# Mutating a nanobody against a YjcQ family protein

Our target was a YjcQ family protein from Romboutsia: MNDIKIKILDKLNFGLNVTYKTSGIERSLFNSIVKELAEDGYVKFTPETNEMFKDDVNNVRITSKGKEFIENYKK

The starting nanobody, numbered sequentially, was: EVQLVESGGGLVQPGGSLRLSCAASGRTSRINLMGWFRQAPGQEREFVALIDRSGRYTDYSDSAKGRFTISRDNAKNTVYLQMNSLKPEDTGVYFCAANLELGDGELYWGQGTQVTVSS

This is the structural model for those sequences.
């Protein structure tokens, strides 16, 4: 688990809204990382409906599995 | 059943420093993330900083980076916010927040401590 993923999960677990703008992460990298976390079941997101921005992820939120993972990872 | 009590707020001139403390009591063994938020009059509460249980992972808002440092003393169940180079826009009520390990995502909040930066 890299530092970027840890920071995203920590912010989400603290109830914060996380976007590529608020995280300071390049847009395509942010979208890719969130999709990786979602594939592992750690987060959910709402896909962008505007076709111009269709690769974007919205409303990123942590799952129960994600909370258990990040809390156990840091032990 | 976690209680958080902030202290260390006050009136300070621009460029000055303050150190906020947040002491936790109650069922502190389940406390996981801790952090600070602030609220200026007429504005929404905004994130300032967070720190994890180990003290190793921290994050800051853009406005706090480089000026504020969050730290944690687990023996005292206390989190600190060292605020340097204070500006008038840092004025507000500073709230300590914590979540619980394996909780439902609820944050516990302190009552807040007033920070006023004015000449």
């Amino acid at each position: 688990m890299n530092d970027i993923k840890i920071k995203i999960l920590d912010k989400l677990n603290f109830g914060l809204n996380v976007t590529y703008k608020t995280s300071g992460i390049e847009r395509s990298l942010f979208n890719s990382i969130v999709k990786e976390l979602a594939e592992d079941g750690y987060v959910k997101f709402t896909p962008e409906t505007n076709e111009m921005f269709k690769d974007d992820v919205n409303n990123v939120r942590i799952t129960s599995k994600g909370k258990e993972f990040i809390e156990n990872y840091k032990k | 059943e976690v209680q958080l009590v902030e202290s260390g707020g006050g009136l300070v001139q621009p460029g000055g420093s303050l150190r906020l403390s947040c002491a936790a009591s109650g069922r502190t063994s389940r406390i996981n993330l801790m952090g600070w938020f602030r609220q200026a009059p007429g504005q929404e509460r905004e994130f300032v900083a967070l720190i994890d249980r180990s003290g190793r992972y921290t994050d800051y808002s853009d406005s706090a980076k480089g000026r504020f440092t969050i730290s944690r003393d687990n023996a005292k169940n206390t989190v600190y916010l060292q605020m340097n180079s204070l500006k008038p826009e840092d004025t507000g009520v500073y709230f300590c927040a914590a979540n619980l390990e394996l909780g439902d995502g609820e944050l516990y909040w302190g009552q807040g401590t007033q920070v006023t930066v004015s000449s």

Every structure and binding effect here came from computation rather than measurement.

## E101L

We began in the binder's CDR3 with E101L, replacing a glutamate that only grazed the target's E71 and K75. Computed binding went down relative to the start, our first incumbent. The mutant could not be placed reliably on the target, and those faint contacts did not explain why.

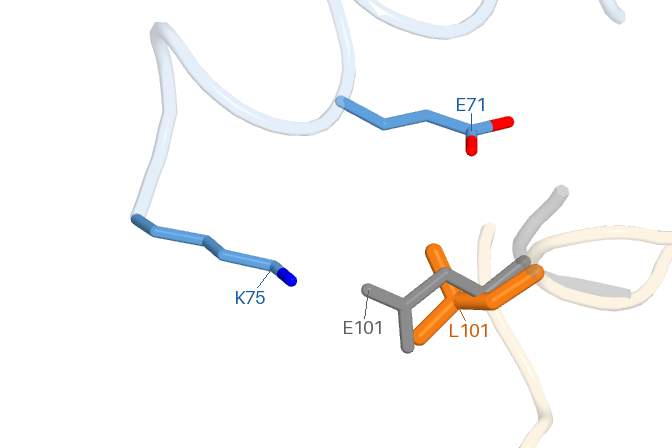
E101L overlaid on the incumbent's pose, with the old side chain gray, the new one orange, and target residues E71 and K75 blue. Throughout, dashed lines are the polar contacts of just the one model drawn; the text counts only contacts that most of the models share.

## L50K

In CDR2, L50K changed a leucine resting against the target's K11 and F14. This mutation was expected to hurt. No dependable pose emerged, but lysine would plausibly be unwelcome between another positive charge and an aromatic ring.

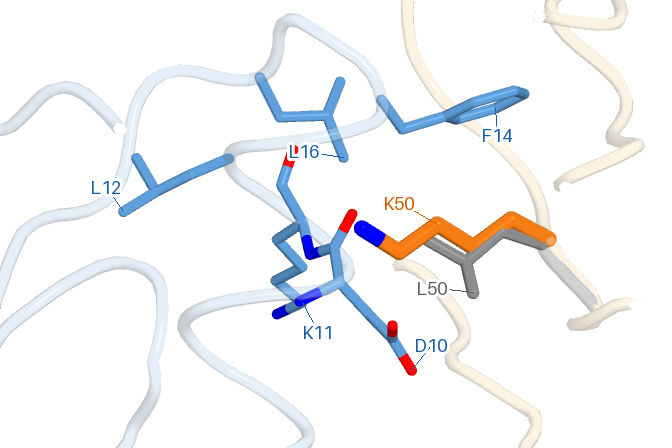
L50K on the incumbent's pose, near target K11, F14 and L16.

## L33Q and G105T

Next, L33Q altered a CDR1 leucine lying against target D10, N13 and F14, while G105T altered a CDR3 glycine that brushed target K67. Computed binding fell. Without a trustworthy pose, we could not assign the loss to either mutation.

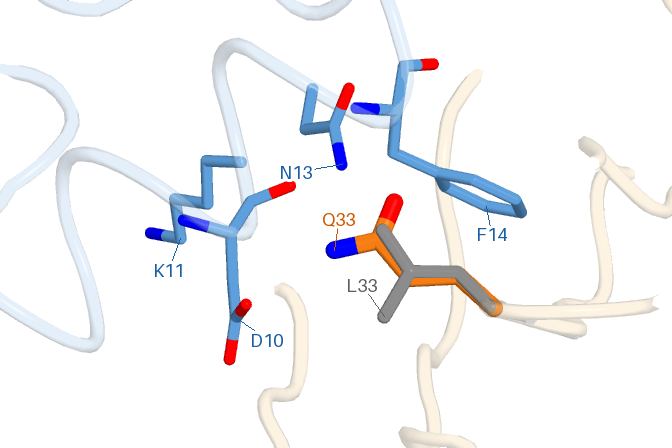
L33Q on the incumbent's pose, beside target D10, N13 and F14.

## L33R and E101P

L33R replaced that same leucine over target D10, N13 and F14, and E101P replaced the glutamate near target E71 and K75. The pair was expected to hurt, and its placement was uncertain. Arginine may have suited the surface around F14 poorly, or proline may have distorted CDR3.

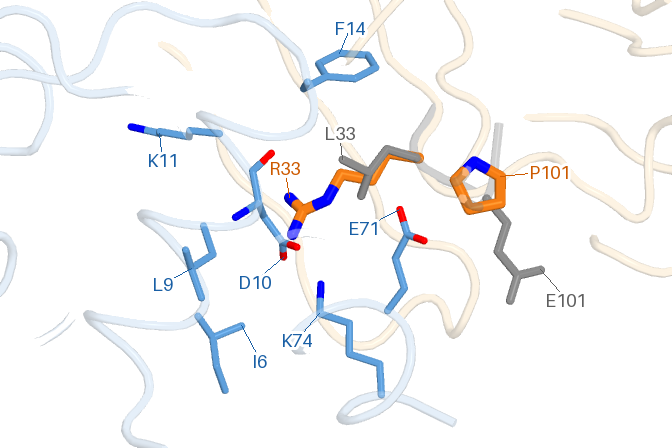
L33R and E101P on the incumbent's pose, with target D10, F14 and E71.

## D52S and L102G

D52S removed a CDR2 aspartate salt-bridged to target K74. Alongside it, L102G trimmed a CDR3 leucine that lay against target E68 and E71 and hydrogen-bonded to E71 through its backbone. Computed binding dropped, leaving no clear pose. Losing the bridge, the packing or both could have been responsible.

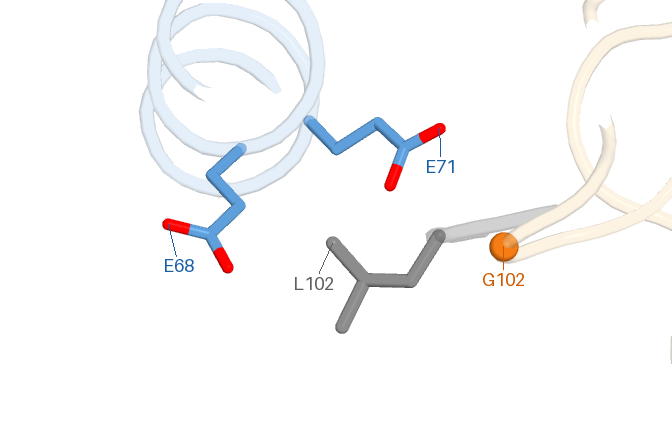
L102G beside target E68 and E71.

## L50F

L50F put an aromatic ring in place of the leucine touching target K11 and F14. It was expected to hurt, so the start remained the incumbent. The modelled complex was too uncertain to offer a reason.

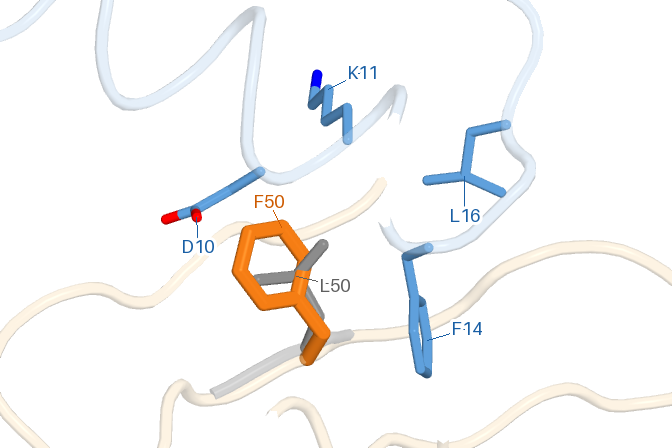
L50F on the incumbent's pose, facing target D10, K11, F14 and L16.

## L50F and Y57R

The next mutant combined L50F, again at target K11 and F14, with Y57R, at a CDR2 tyrosine leaning on target I6 and K74. Computed binding went up sharply, and this became the incumbent.

The binder's F50 now spread across target D10, K11, F14 and L16. Its R57 kept contact with target I6, formed a salt bridge with D10 and hydrogen-bonded to the backbone of Y73. Elsewhere, binder N32 lost its hydrogen bond to target E71, and binder D52 and D59 stopped packing against target K74 and K11, respectively.

Since L50F alone had been unfavorable, adding arginine made the difference, probably by anchoring CDR2 to the acidic D10. Whether it needed the phenylalanine remained unknown.

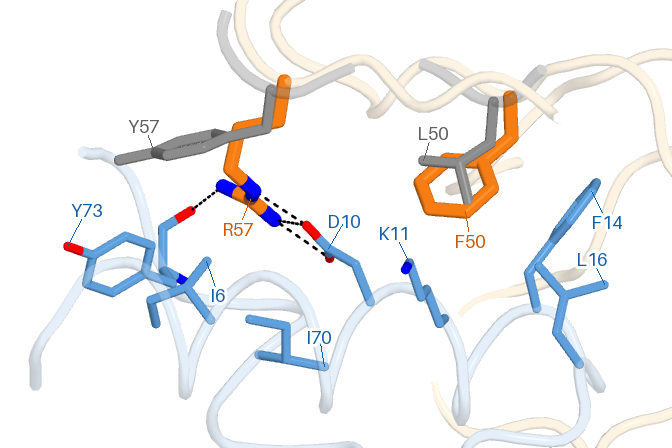
Y57R and L50F among target I6, D10, K11, F14, L16 and Y73.

## F50K and R57F

F50K exchanged the ring covering target D10, K11, F14 and L16, and R57F exchanged the arginine reaching target I6, D10 and Y73. Together they were expected to hurt badly. There was no reliable pose, but phenylalanine could not keep the salt bridge, and lysine likely brought positive charge close to target K11.

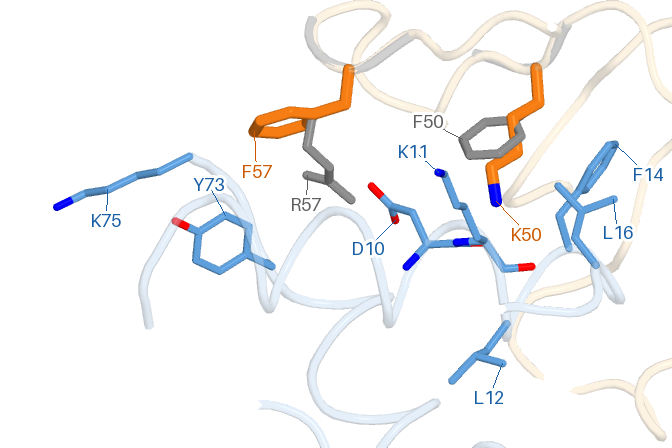
F50K and R57F on the incumbent's pose, with target D10, K11, F14 and Y73.

## A97W and D104E

In CDR3, A97W enlarged an alanine just within reach of target F14, and D104E lengthened an aspartate skimming target K67. Computed binding fell steeply, with no settled placement. Tryptophan may have crowded the space around F14, although the two mutations were not separated.

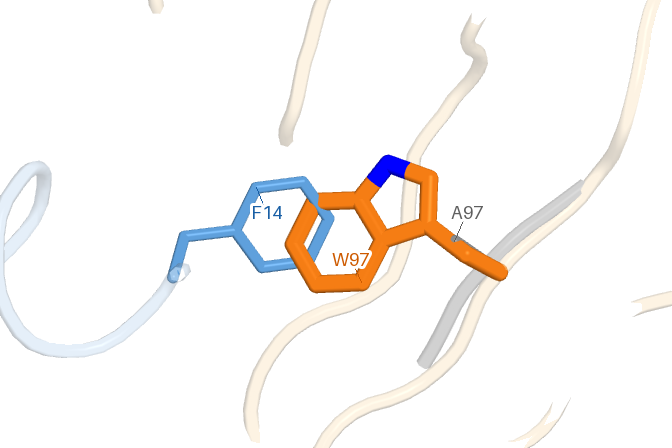
A97W on the incumbent's pose, next to target F14.

## L102G

L102G then came alone, removing a side chain that touched target E68 at a position whose backbone bonded to target E71. Computed binding was essentially unchanged, and the incumbent stayed. Glycine kept the backbone bond, suggesting that the leucine side chain was dispensable here. Meanwhile, binder E101 settled against target E71, adding packing but bringing two negative charges together.

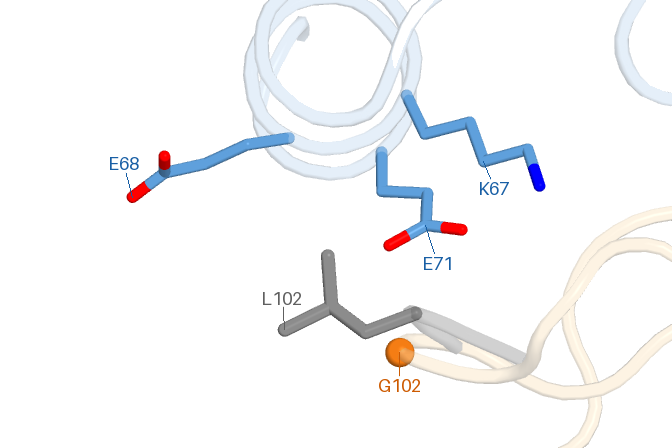
L102G with target K67, E68 and E71.

## G35F and F50Q

G35F added a ring to a CDR1 glycine at the edge of target F14, while F50Q took away the ring lying across target D10, K11, F14 and L16. This combination was expected to hurt greatly and gave no convincing pose. Crowding at position 35 and lost hydrophobic contact at 50 were both plausible causes.

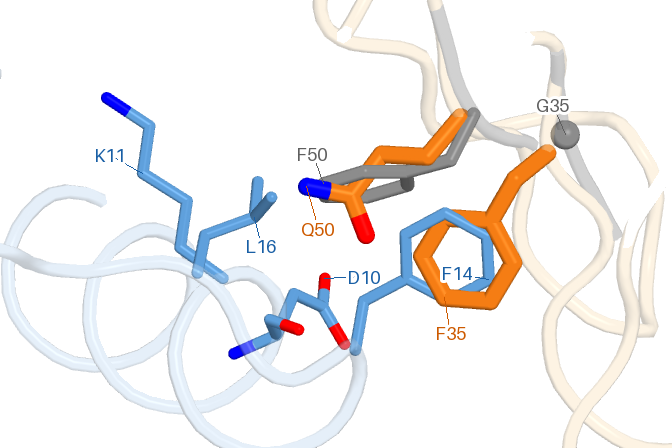
F50Q and G35F on the incumbent's pose, around target K11, F14 and L16.

## E101L

E101L returned, now in the design carrying F50 and R57, where the glutamate made only glancing contact with target E71. Computed binding went up, giving us a new incumbent. Leucine packed against E71, presumably meeting its carbon stem without charge repulsion. The same mutation had lowered computed binding at the start, so its value depended on the rest of the binder.

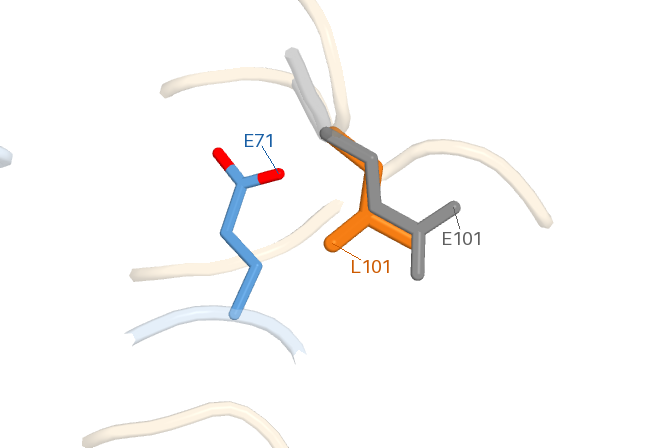
E101L beside target E71.

## A97M

A97M, on its own, changed the alanine that scarcely reached target F14. The result was a large drop in computed binding. Although the pose was unresolved, both methionine and tryptophan had now fared poorly here, suggesting little room for a large side chain.

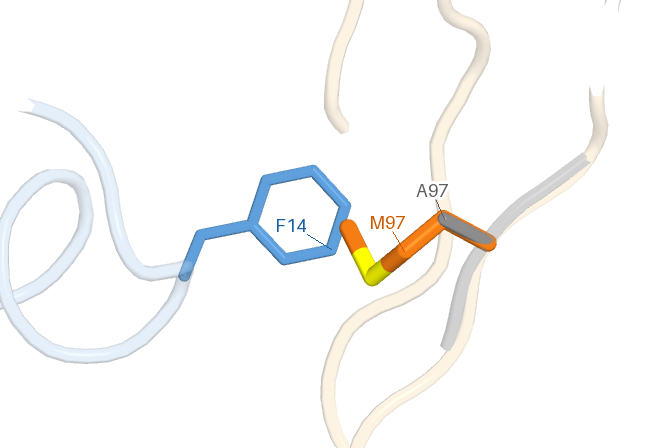
A97M on the incumbent's pose, next to target F14.

## R56K and R57Y

Back in CDR2, R56K changed an arginine with no consistent target contact. R57Y restored the original tyrosine where arginine now touched target I6 and K75 and bridged to D10. Computed binding went far down, and the mutant found no dependable placement. Loss of the salt bridge was the likelier cause, though R56K could not be excluded.

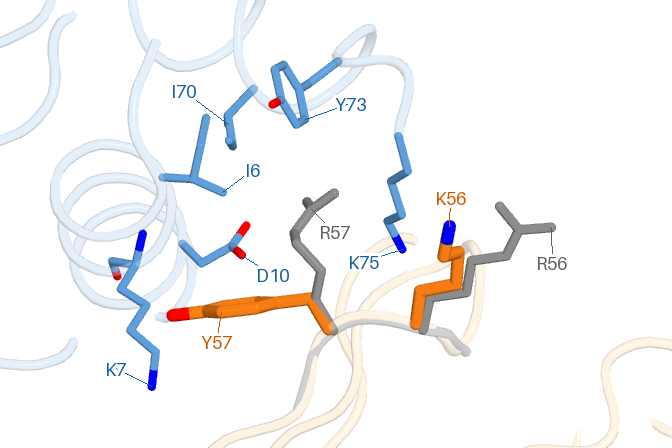
R57Y and R56K on the incumbent's pose, with target I6, D10 and K75.

## L102G and G105T

Here L102G, at the leucine whose backbone bonded to target E71, joined G105T, at the glycine brushing target K67. The pair was expected to help and was carried forward.

The backbone of binder G102 now hydrogen-bonded to both K67 and E71, while T105 lightly touched target N13, I62 and K67. Perhaps the loop had found a better fit against the target's helix. L102G alone had been neutral, but that was before E101L was adopted, so neither mutation could take sole credit.

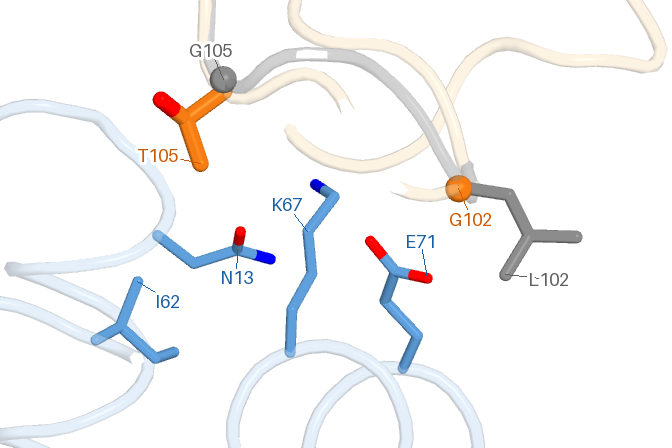
L102G and G105T with target N13, I62, K67 and E71.

## L107F

L107F placed a ring where a CDR3 leucine pressed against target F14. Computed binding went down substantially. Phenylalanine still touched F14, but two hydrogen bonds disappeared: one from binder R53 to the backbone of target E71, and one from the backbone of binder G102 to target K67. The extra bulk may have shifted the binder enough to break them.

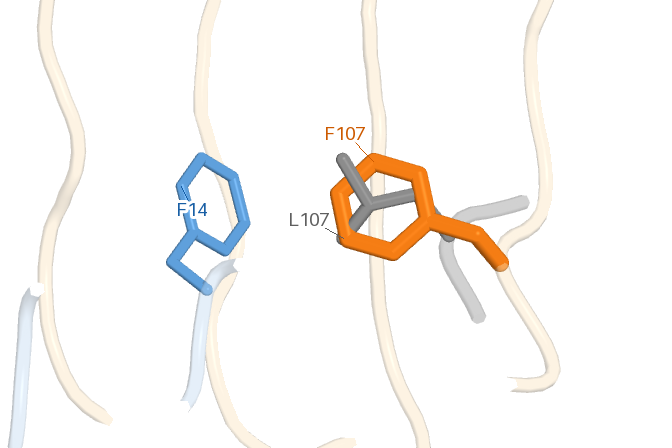
L107F against target F14.

## G103S

G103S added a small polar side chain to a CDR3 glycine that grazed target K67. It was expected to make little difference, and the incumbent held. Serine made equally faint contact. The backbone bond from binder G102 to K67 was lost, which suggested that this bond alone was not decisive.

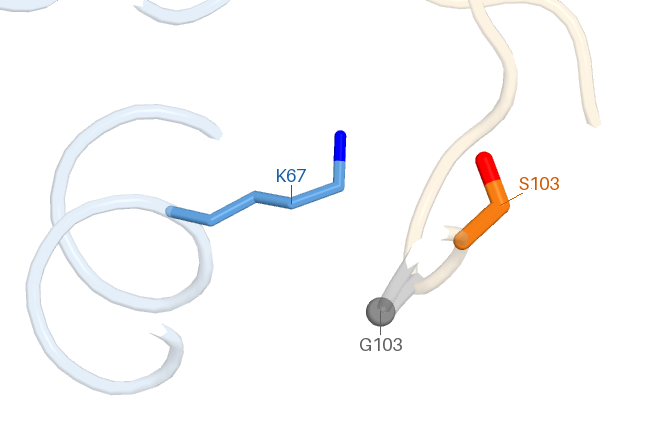
G103S near target K67.

## D59Q

D59Q swapped the CDR2 aspartate salt-bridged to target K11 for a neutral amide. Computed binding plunged. No firm pose remained to inspect, but the simplest reading was that K11 needed a negatively charged partner.

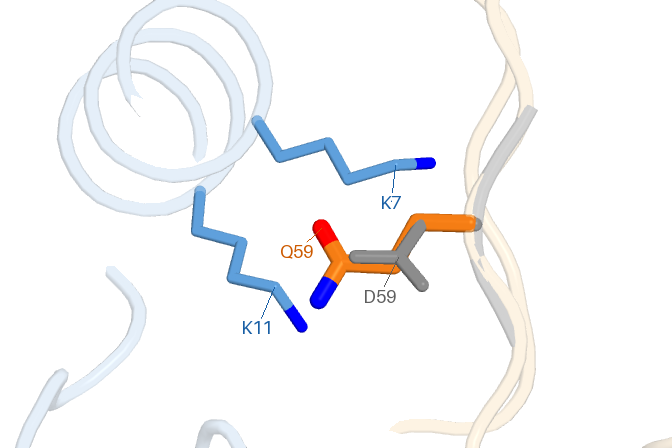
D59Q on the incumbent's pose, near target K7 and K11.

## L33Q

L33Q was now made by itself, at a leucine resting on target N13 and F14. It was expected to help, and the mutant became the incumbent. Glutamine preserved both contacts and added hydrogen bonds to target N13 and to the backbones of D10 and F14. Its amide apparently satisfied polar groups that leucine could only cover. L33Q and G105T together had been unfavorable in the starting design, so the intervening mutations had probably prepared the fit.

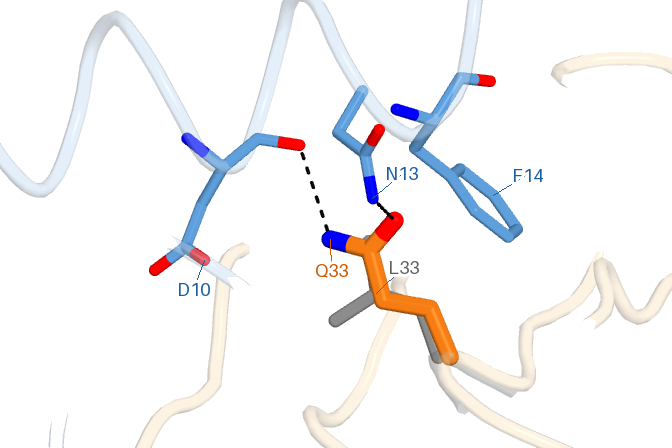
L33Q with target D10, N13 and F14.

## L33Q, L50F, Y57R, E101L, L102G and G105T together

That incumbent was the best design overall, with a confidently modelled interface and computed binding far above the start.

Its sequence was: EVQLVESGGGLVQPGGSLRLSCAASGRTSRINQMGWFRQAPGQEREFVAFIDRSGRRTDYSDSAKGRFTISRDNAKNTVYLQMNSLKPEDTGVYFCAANLLGGDTELYWGQGTQVTVSS

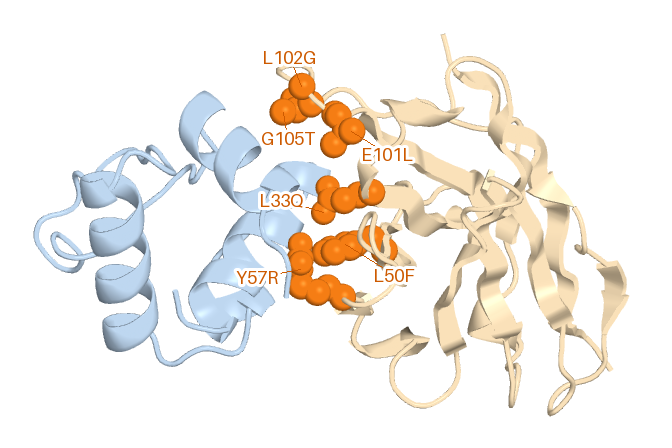
The whole final complex, with the target pale blue, the binder pale orange and side chains differing from the start as orange spheres.

So what did this target want? The predictions favored a hydrophobic cradle around its F14 and L16, built from the binder's framework F37 and F47 together with F50, and completed by L107 against F14. Beside that cradle they favored complementary charges: binder R57 for target D10, and binder D59 for target K11.

They also favored amides at binder Q33 and N99, hydrogen-bonding around target N13. Along the target helix bearing K67 and E71, the preferred CDR3 offered a nonpolar L101 and backbone hydrogen bonds from G102, accompanied by T105.

The changes to avoid, by these predictions, were extra bulk at binder positions 97 and 107, lysine or probably glutamine at 50, and loss of the charge at 57 or 59. Context mattered too: several mutations that lowered computed binding at the start belonged to the best design once R57 was in place.